# Mutational analysis of a nanobody against a Lactobacillus DUF2922 protein

The starting design was a 125-residue nanobody (VHH), modelled with its three complementarity-determining regions (CDRs) resting against a DUF2922 domain-containing protein from Lactobacillus. All structures were predicted, and changes in binding came from computational scoring of those interfaces, not from experiment. Residues are numbered sequentially along each chain, without an antibody numbering scheme.

Target sequence, possibly a single domain of the protein: MAKNTKTTKTLRLTFLDTNNKKNSLTIMTAKPDMEEAEVRSAMTKIASANVFEKEGVGLYHAAQSAAYVERTVSDIFDDSAADKN

Starting nanobody: QVQLQESGGGTVQPGGSLKLSCSAAPENGGFGFIMGWFRQAPGQEREFVAGINLVFDTTYYADSVKGRFTISRDNAMNAVYLQMNSVKAEDTAVYYCAATWNLDGIRRRESYAYWGQGTQVTVSS

Predicted complex (target, then binder):
Amino acid sequence: MAKNTKTTKTLRLTFLDTNNKKNSLTIMTAKPDMEEAEVRSAMTKIASANVFEKEGVGLYHAAQSAAYVERTVSDIFDDSAADKN
Amino acid sequence: QVQLQESGGGTVQPGGSLKLSCSAAPENGGFGFIMGWFRQAPGQEREFVAGINLVFDTTYYADSVKGRFTISRDNAMNAVYLQMNSVKAEDTAVYYCAATWNLDGIRRRESYAYWGQGTQVTVSS
Repeated sequence: MAKNTKTTKTLRLTFLDTNNKKNSLTIMTAKPDMEEAEVRSAMTKIASANVFEKEGVGLYHAAQSAAYVERTVSDIFDDSAADKN
Repeated sequence: QVQLQESGGGTVQPGGSLKLSCSAAPENGGFGFIMGWFRQAPGQEREFVAGINLVFDTTYYADSVKGRFTISRDNAMNAVYLQMNSVKAEDTAVYYCAATWNLDGIRRRESYAYWGQGTQVTVSS
């Protein structure tokens, strides 16, 4: 089997919900290398929209932190790639 | 719930210009995080034309329209526009406005949750 190694870079936005608990939102297609001000502006827009709620708790209420997260996956073995023929 | 209505379609000569509009009844401040325009010619699949990510203030275009079409927004009017310049016969299609709260996949039709009914654009000489 091929030595597949894949690296992805995603943006993790961490908010406090309306109960002051942490909730994270991951953006798979975010621009790389955004500066703090740009990311804070995006988080303000997400919080102001207030469209994500679970059982009366607004999930993305106040911005707390943001980070780029890089994941590298190197396959050892993967039977699911043997296609559904 | 987001209800989308396109307008501004019609007949235009090659090389001409046309401006399409998409309006929505806002829910808590807007149409979604991402707005897109797609088009479908007879016998073809619906294809991406242009999109705007309202959270990160970025715009995206299909290669076939880049440099000729411009997507823009007007938050005061809850509207998104597609300015079509230097139109060609191959731009003839039904144009659909679409929206989603999903922040990923701006070019992918299946990422969009809300669709308008479409407006016909016909480029004829």

In CDR1, Phe33 lay against the target's Ile46, Ala49 and Phe52. In CDR2, Val55 touched Ala42 and Ile46 of a target helix, while Phe56 reached the target's Leu11, Ile27, Met34 and Ala42. The target's Lys45 formed a salt bridge with Asp57 and hydrogen bonds with the backbone of Leu54 and Val55, although the like charge of framework Arg73 was nearby. The binder's Thr58 touched the target's Lys31.

In CDR3, Trp101 met the target's Val51, and Leu103 rested on its Ile27 and Ile46. The binder's Asp104 lay along target residues Ile27 to Thr29, hydrogen bonding to the backbone of Met28 and Thr29 and to the Thr29 side chain.

## 1. F33N

The CDR1 mutation F33N ranked worse than the starting design, which remained the running best. The phenylalanine ring had covered the target's Ile46, Ala49 and Phe52, and with asparagine in its place the complex could not be modelled reliably. A small polar amide is probably a poor substitute on so nonpolar a surface.

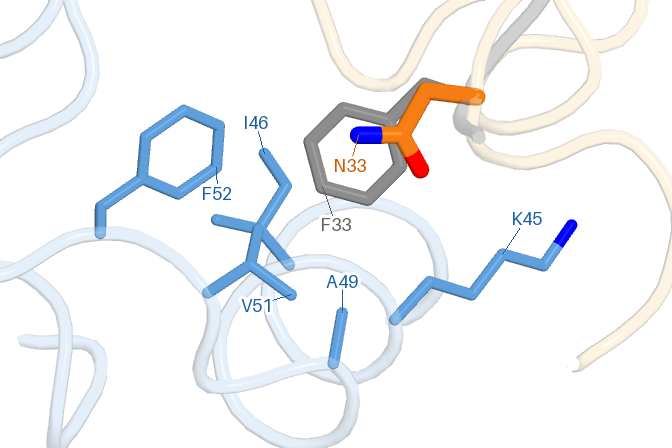
Close-up of F33N, with the old side chain in gray, the new one in orange and the target's Lys45, Ile46, Ala49, Val51 and Phe52 in blue. Here and below, any dashes link polar atoms that lie close in one sampled model; a bond that most other predictions lack is treated as absent in the text.

## 2. T59I

T59I, in CDR2, was favored by the calculation and became the running best. Neither threonine nor isoleucine kept a stable contact with the target, so the contacts do not explain the gain. Isoleucine retains the β-branch while losing the hydroxyl, which may have suited local packing within the nanobody.

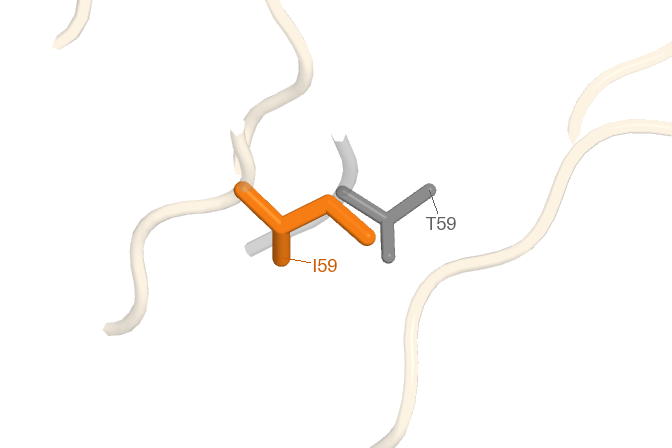
Close-up of T59I, with no target residue near enough to be drawn.

## 3. T58P/W101V/D104L

Combining T58P in CDR2 with W101V and D104L in CDR3 gave a variant that ranked far worse than the running best, and it was discarded. The original residues had engaged the target's Lys31, Val51 and the Ile27 to Thr29 stretch, respectively, whereas the variant found no dependable binding position. Proline restricts the backbone, valine offers much less surface than tryptophan, and leucine cannot reproduce the side-chain hydrogen bonds of aspartate. Any of these could have contributed.

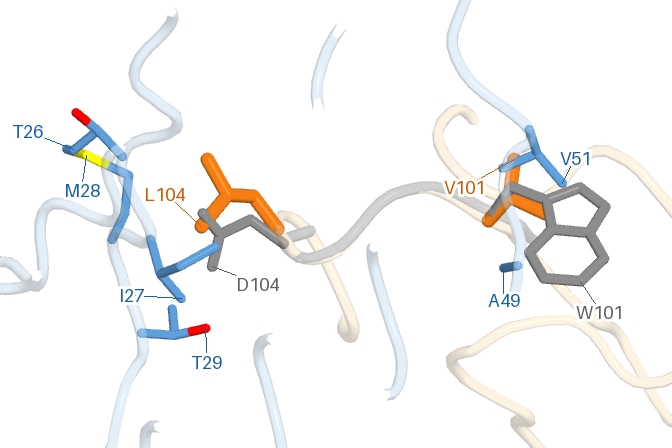
D104L and W101V, with the variant laid onto the earlier design's pose, beside target residues Thr26 to Thr29, Ala49 and Val51.

## 4. I34V

With I34V in CDR1, the design outperformed the running best in silico, and the mutation was carried forward alongside T59I. Binder position 34 had no persistent target contact before or after. Removing one carbon next to Phe33 might have helped the loop settle, but the contacts offer no evidence for this.

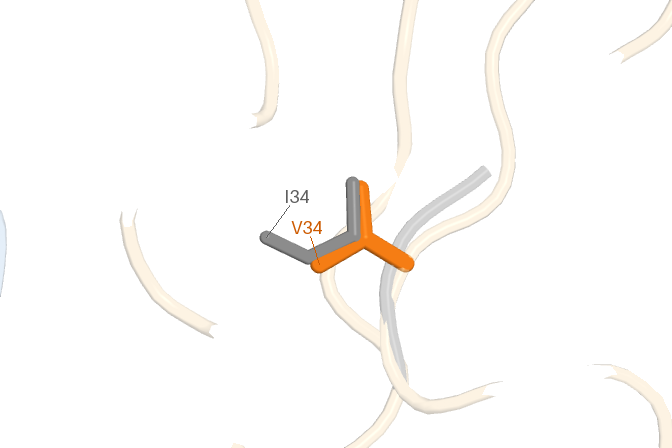
Close-up of I34V, where no target residue lies within drawing range.

## 5. V55A/F56M/L103F

The CDR2 mutations V55A and F56M, together with L103F in CDR3, were computed to be highly unfavorable and were not kept. The original side chains had covered a shared hydrophobic surface, including the target's Leu11, Ile27, Met34, Ala42 and Ile46. The variant could not be placed on the target with confidence. All the replacements were nonpolar, which suggests that size and shape mattered as well as hydrophobicity, although their individual effects could not be separated.

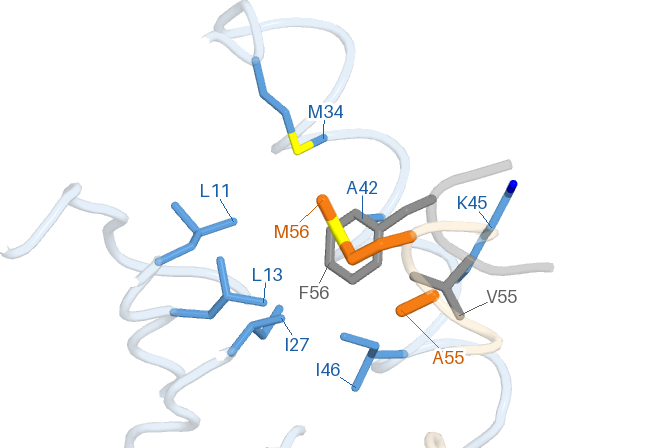
F56M and V55A, shown with the target's Leu11, Leu13, Ile27, Met34, Ala42, Lys45 and Ile46.

## 6. F31G/L54Q/G105W

F31G/L54Q/G105W, with one mutation in each CDR, ranked better and was adopted as the running best. The binder's Trp105 now lay against the target's Thr29, where glycine had made no lasting contact. Gln54 preserved the backbone hydrogen bond to the target's Lys45, an interaction that needs no particular side chain, although the corresponding bond from Val55 was lost. Binder position 31 had no regular contact in either form.

The added tryptophan surface is a plausible source of the gain, but the credit belongs to the combination, since none of these mutations was tested alone.

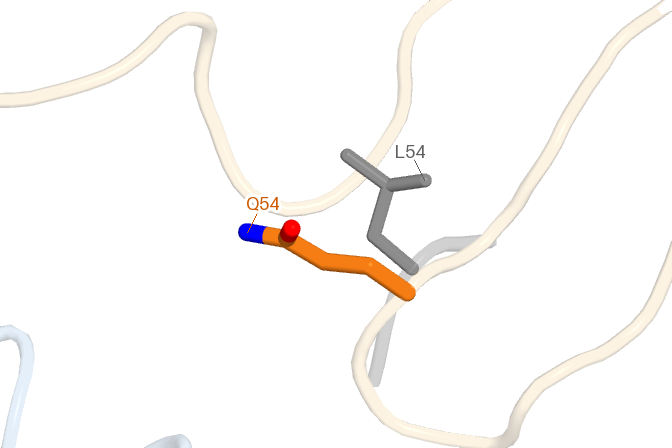
Close-up of L54Q, with no target residue close enough to appear.

## 7. N28S/G32P/A113D

N28S and G32P in CDR1, joined by A113D in CDR3, left the ranking about the same, so the running best was unchanged. None of these binder positions consistently touched the target before or after mutation. Even a stiffer backbone and an added negative charge had little net effect, although opposing effects could have cancelled.

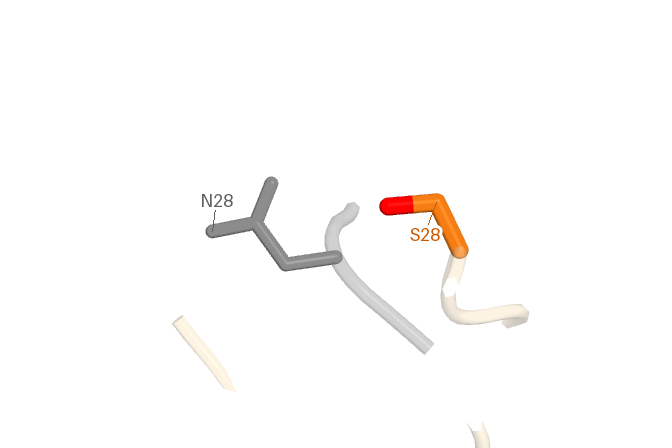
N28S, with the old binder laid onto the new pose and no target residue near enough to show.

## 8. V55Y

The calculation strongly disfavored V55Y in CDR2, and valine was retained. It had sat against Ala42 and Ile46, one turn apart on the target helix, and the tyrosine variant yielded no reliable arrangement of the complex. The likeliest explanation is that a large phenolic ring did not fit where the loop closely approached the helix. The earlier variant containing the smaller Ala55 had also fared badly, but it carried other mutations.

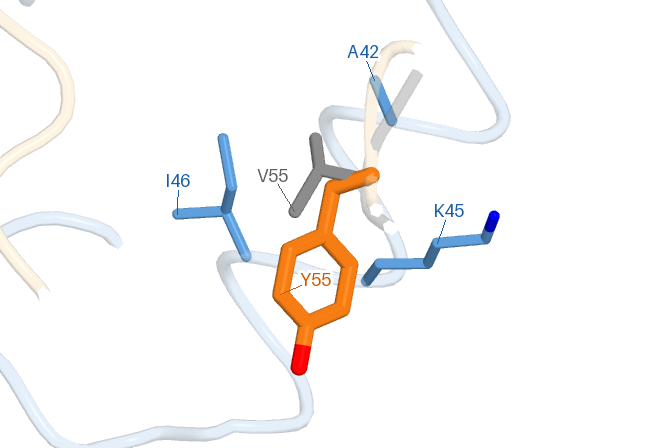
V55Y beside the target's Ala42, Lys45 and Ile46.

## 9. N28S

On its own, N28S was computed to be roughly neutral and was not carried forward. Neither asparagine nor serine at this CDR1 position held a contact with the target, consistent with one small polar side chain serving as well as another.

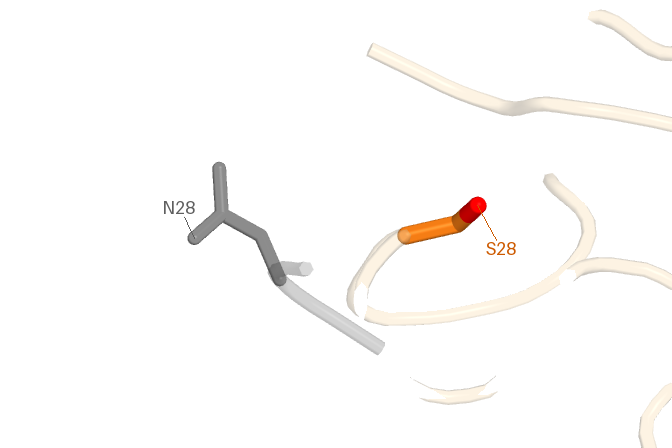
Close-up of N28S, with the old binder superposed on the new pose and no target residue within drawing range.

## 10. A113D

A113D alone ranked about level with the running best, which kept its alanine. The new CDR3 carboxylate had no stable partner on the target, nor had the methyl group it replaced. A charge here appeared to be tolerated without adding anything.

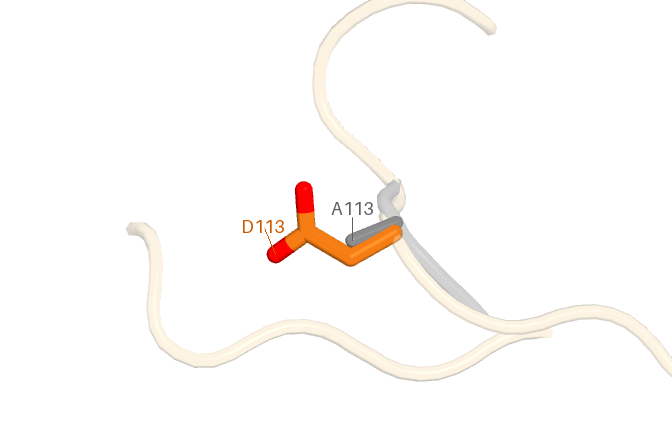
Close-up of A113D, with no target residue near enough to be included.

## 11. F56Y

F56Y, in CDR2, underperformed by a wide margin in silico and was rejected. Phenylalanine had nestled among the target's Leu11, Ile27, Met34 and Ala42. Tyrosine kept only Met34 from that set, and instead touched the target's Lys31 and formed a backbone hydrogen bond with it. Elsewhere, the binder's Trp101 gained contact with the target's Ala49.

The added hydroxyl probably could not be accommodated among the nonpolar side chains, displacing the ring. The new contacts did not compensate, a reminder that gaining a hydrogen bond need not improve an interface.

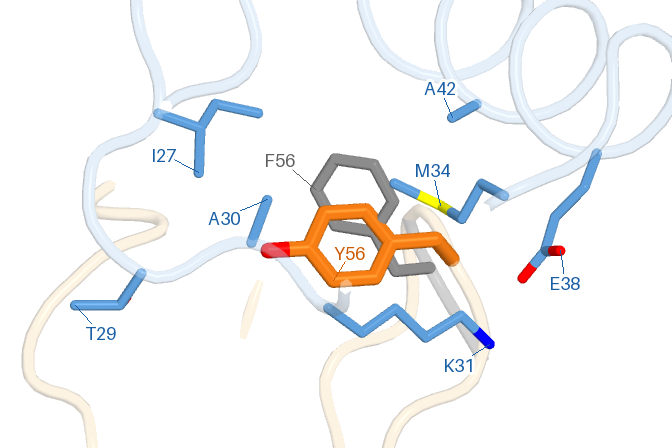
F56Y with the target's Ile27, Thr29, Ala30, Lys31, Met34, Glu38 and Ala42.

## 12. F33S

Serine at CDR1 position 33 (F33S) was disfavored by the calculation, and phenylalanine stayed. The contacts with the target's Ile46, Ala49 and Phe52 disappeared, and a new contact between the binder's Trp101 and Ala49 did not make up for them. Together with F33N, this suggested that the patch needs a large hydrophobic side chain to cover it.

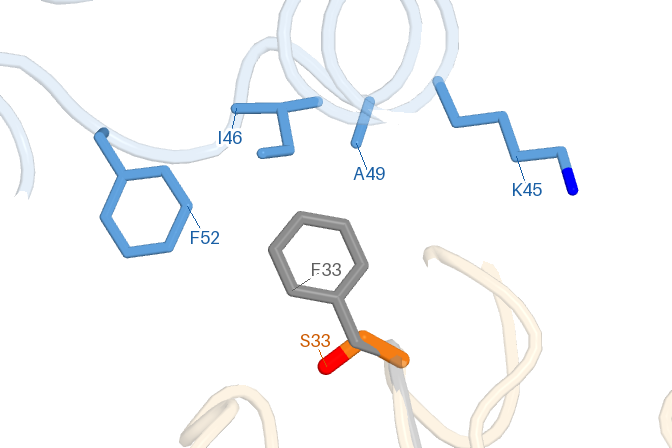
F33S near the target's Lys45, Ile46, Ala49 and Phe52.

## 13. D104T

The CDR3 mutation D104T ranked far worse, leaving the running best in place. Aspartate had lain along the target's Ile27, Met28 and Thr29, with hydrogen bonds to the backbone of the latter two and to the Thr29 side chain. Threonine lost all of these and merely grazed the target's Thr26. The binder's Trp105 also lost contact with Thr29, while Phe56 gained a backbone hydrogen bond to the target's Lys31.

A carboxylate is well suited to accepting hydrogen bonds from backbone amides and hydroxyl groups, and it probably anchored this part of CDR3. Neither threonine nor the leucine in round 3 could offer that arrangement.

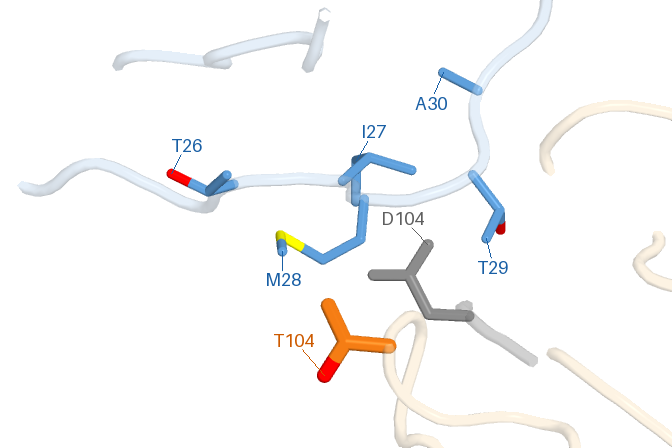
D104T alongside target residues Thr26 to Ala30.

## 14. G32P

Introduced singly, G32P made no appreciable difference to the ranking and was left out. Neither residue engaged the target in a sustained way. CDR1 apparently tolerated a constrained backbone immediately before Phe33, but gained nothing from it.

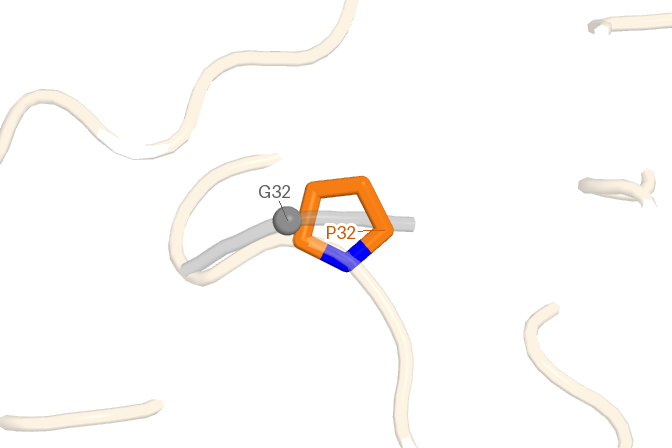
Close-up of G32P, with no target residue close enough to be shown.

## 15. D57E

D57E, in CDR2, performed about as well as the running best in silico, and aspartate was kept. Glutamate preserved the salt bridge with the target's Lys45. The flexible lysine could presumably accommodate the extra methylene group, so side-chain length mattered little between these two acids.

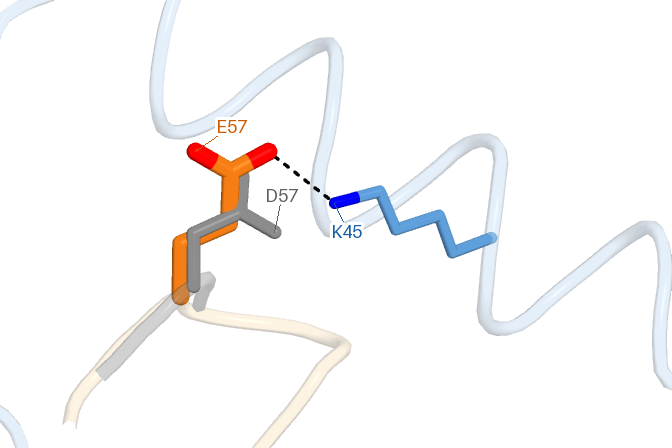
D57E and the target's Lys45.

## 16. L103D

L103D, in CDR3, was computed to be very unfavorable and was dropped. Leucine had spanned Ile27 on a target strand and Ile46 on the helix, whereas the binding position of the aspartate variant was uncertain. The mutation probably both removed hydrophobic packing and put a charge where it would be costly to strip of water. Thus an acid that suited binder position 104 was poorly suited to its immediate neighbour.

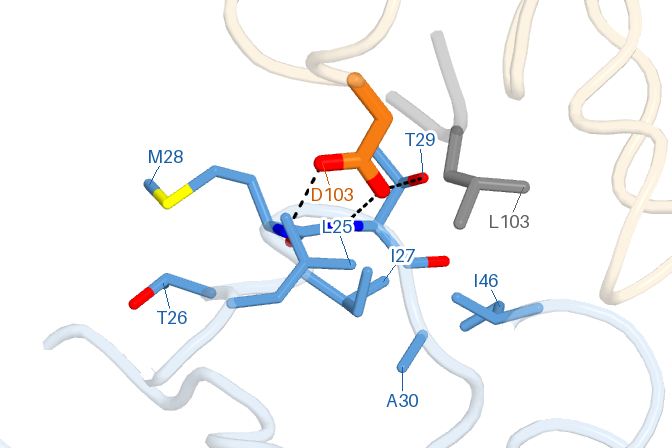
L103D with target residues Leu25 to Ala30 and Ile46.

## 17. N28S/G30A/G32P

The CDR1 combination N28S/G30A/G32P was neither favored nor disfavored to any clear extent, and it was not adopted. The binder's Ala30 touched the target's Ala49, which glycine had not done steadily, while Ser28 and Pro32 remained without lasting contacts. Since those two mutations had each been neutral alone, the small added contact seemed to contribute little.

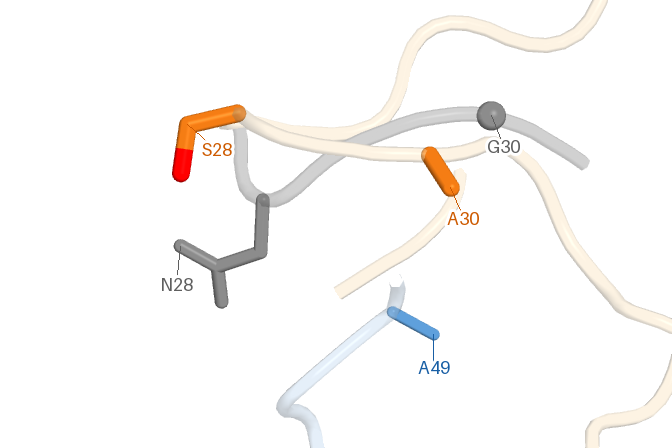
G30A and N28S, with the old binder laid onto the new pose, shown with the target's Ala49.

## The final design

The best design overall was that of round 6, carrying F31G/I34V/L54Q/T59I/G105W. It ranked far better than the start, and its interface was predicted with confidence, although whether it binds in reality is unknown. It kept the original hydrophobic contacts, the Asp57 salt bridge and the Asp104 hydrogen bonds, and added Trp105 against the target's Thr29. The Thr58 contact and the Val55 backbone hydrogen bond were no longer seen.

Final nanobody: QVQLQESGGGTVQPGGSLKLSCSAAPENGGGGFVMGWFRQAPGQEREFVAGINQVFDTIYYADSVKGRFTISRDNAMNAVYLQMNSVKAEDTAVYYCAATWNLDWIRRRESYAYWGQGTQVTVSS

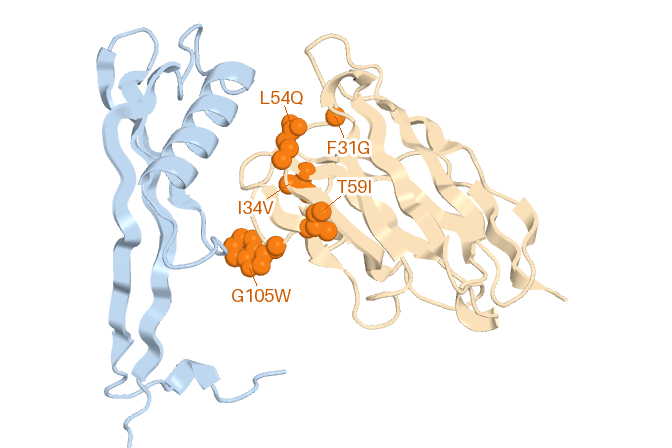
The whole final complex, with the target in pale blue, the binder in pale orange and side chains that differ from the start as orange spheres.

## What this target wants from a binder

The predictions favored well-fitted hydrophobic side chains over the target's nonpolar surface: Phe33 on Ile46, Ala49 and Phe52, a compact Val55 against the helix, Phe56 among Leu11, Ile27, Met34 and Ala42, and Leu103 across Ile27 and Ile46. Trp101 on Val51 and Trp105 on Thr29 extended this coverage, though neither was tested in isolation.

Among polar contacts, the predictions favored Asp104 against the target's Met28 and Thr29, while either aspartate or glutamate at binder position 57 served for the salt bridge to Lys45. Outside the direct interface they favored Val34 and Ile59, and were largely indifferent to the mutations tried at binder positions 28, 30, 32 and 113.

The changes to avoid, according to the calculations, were small polar residues at binder position 33, a bulky ring at 55, a ring hydroxyl at 56, a negative charge at 103 and loss of the carboxylate at 104.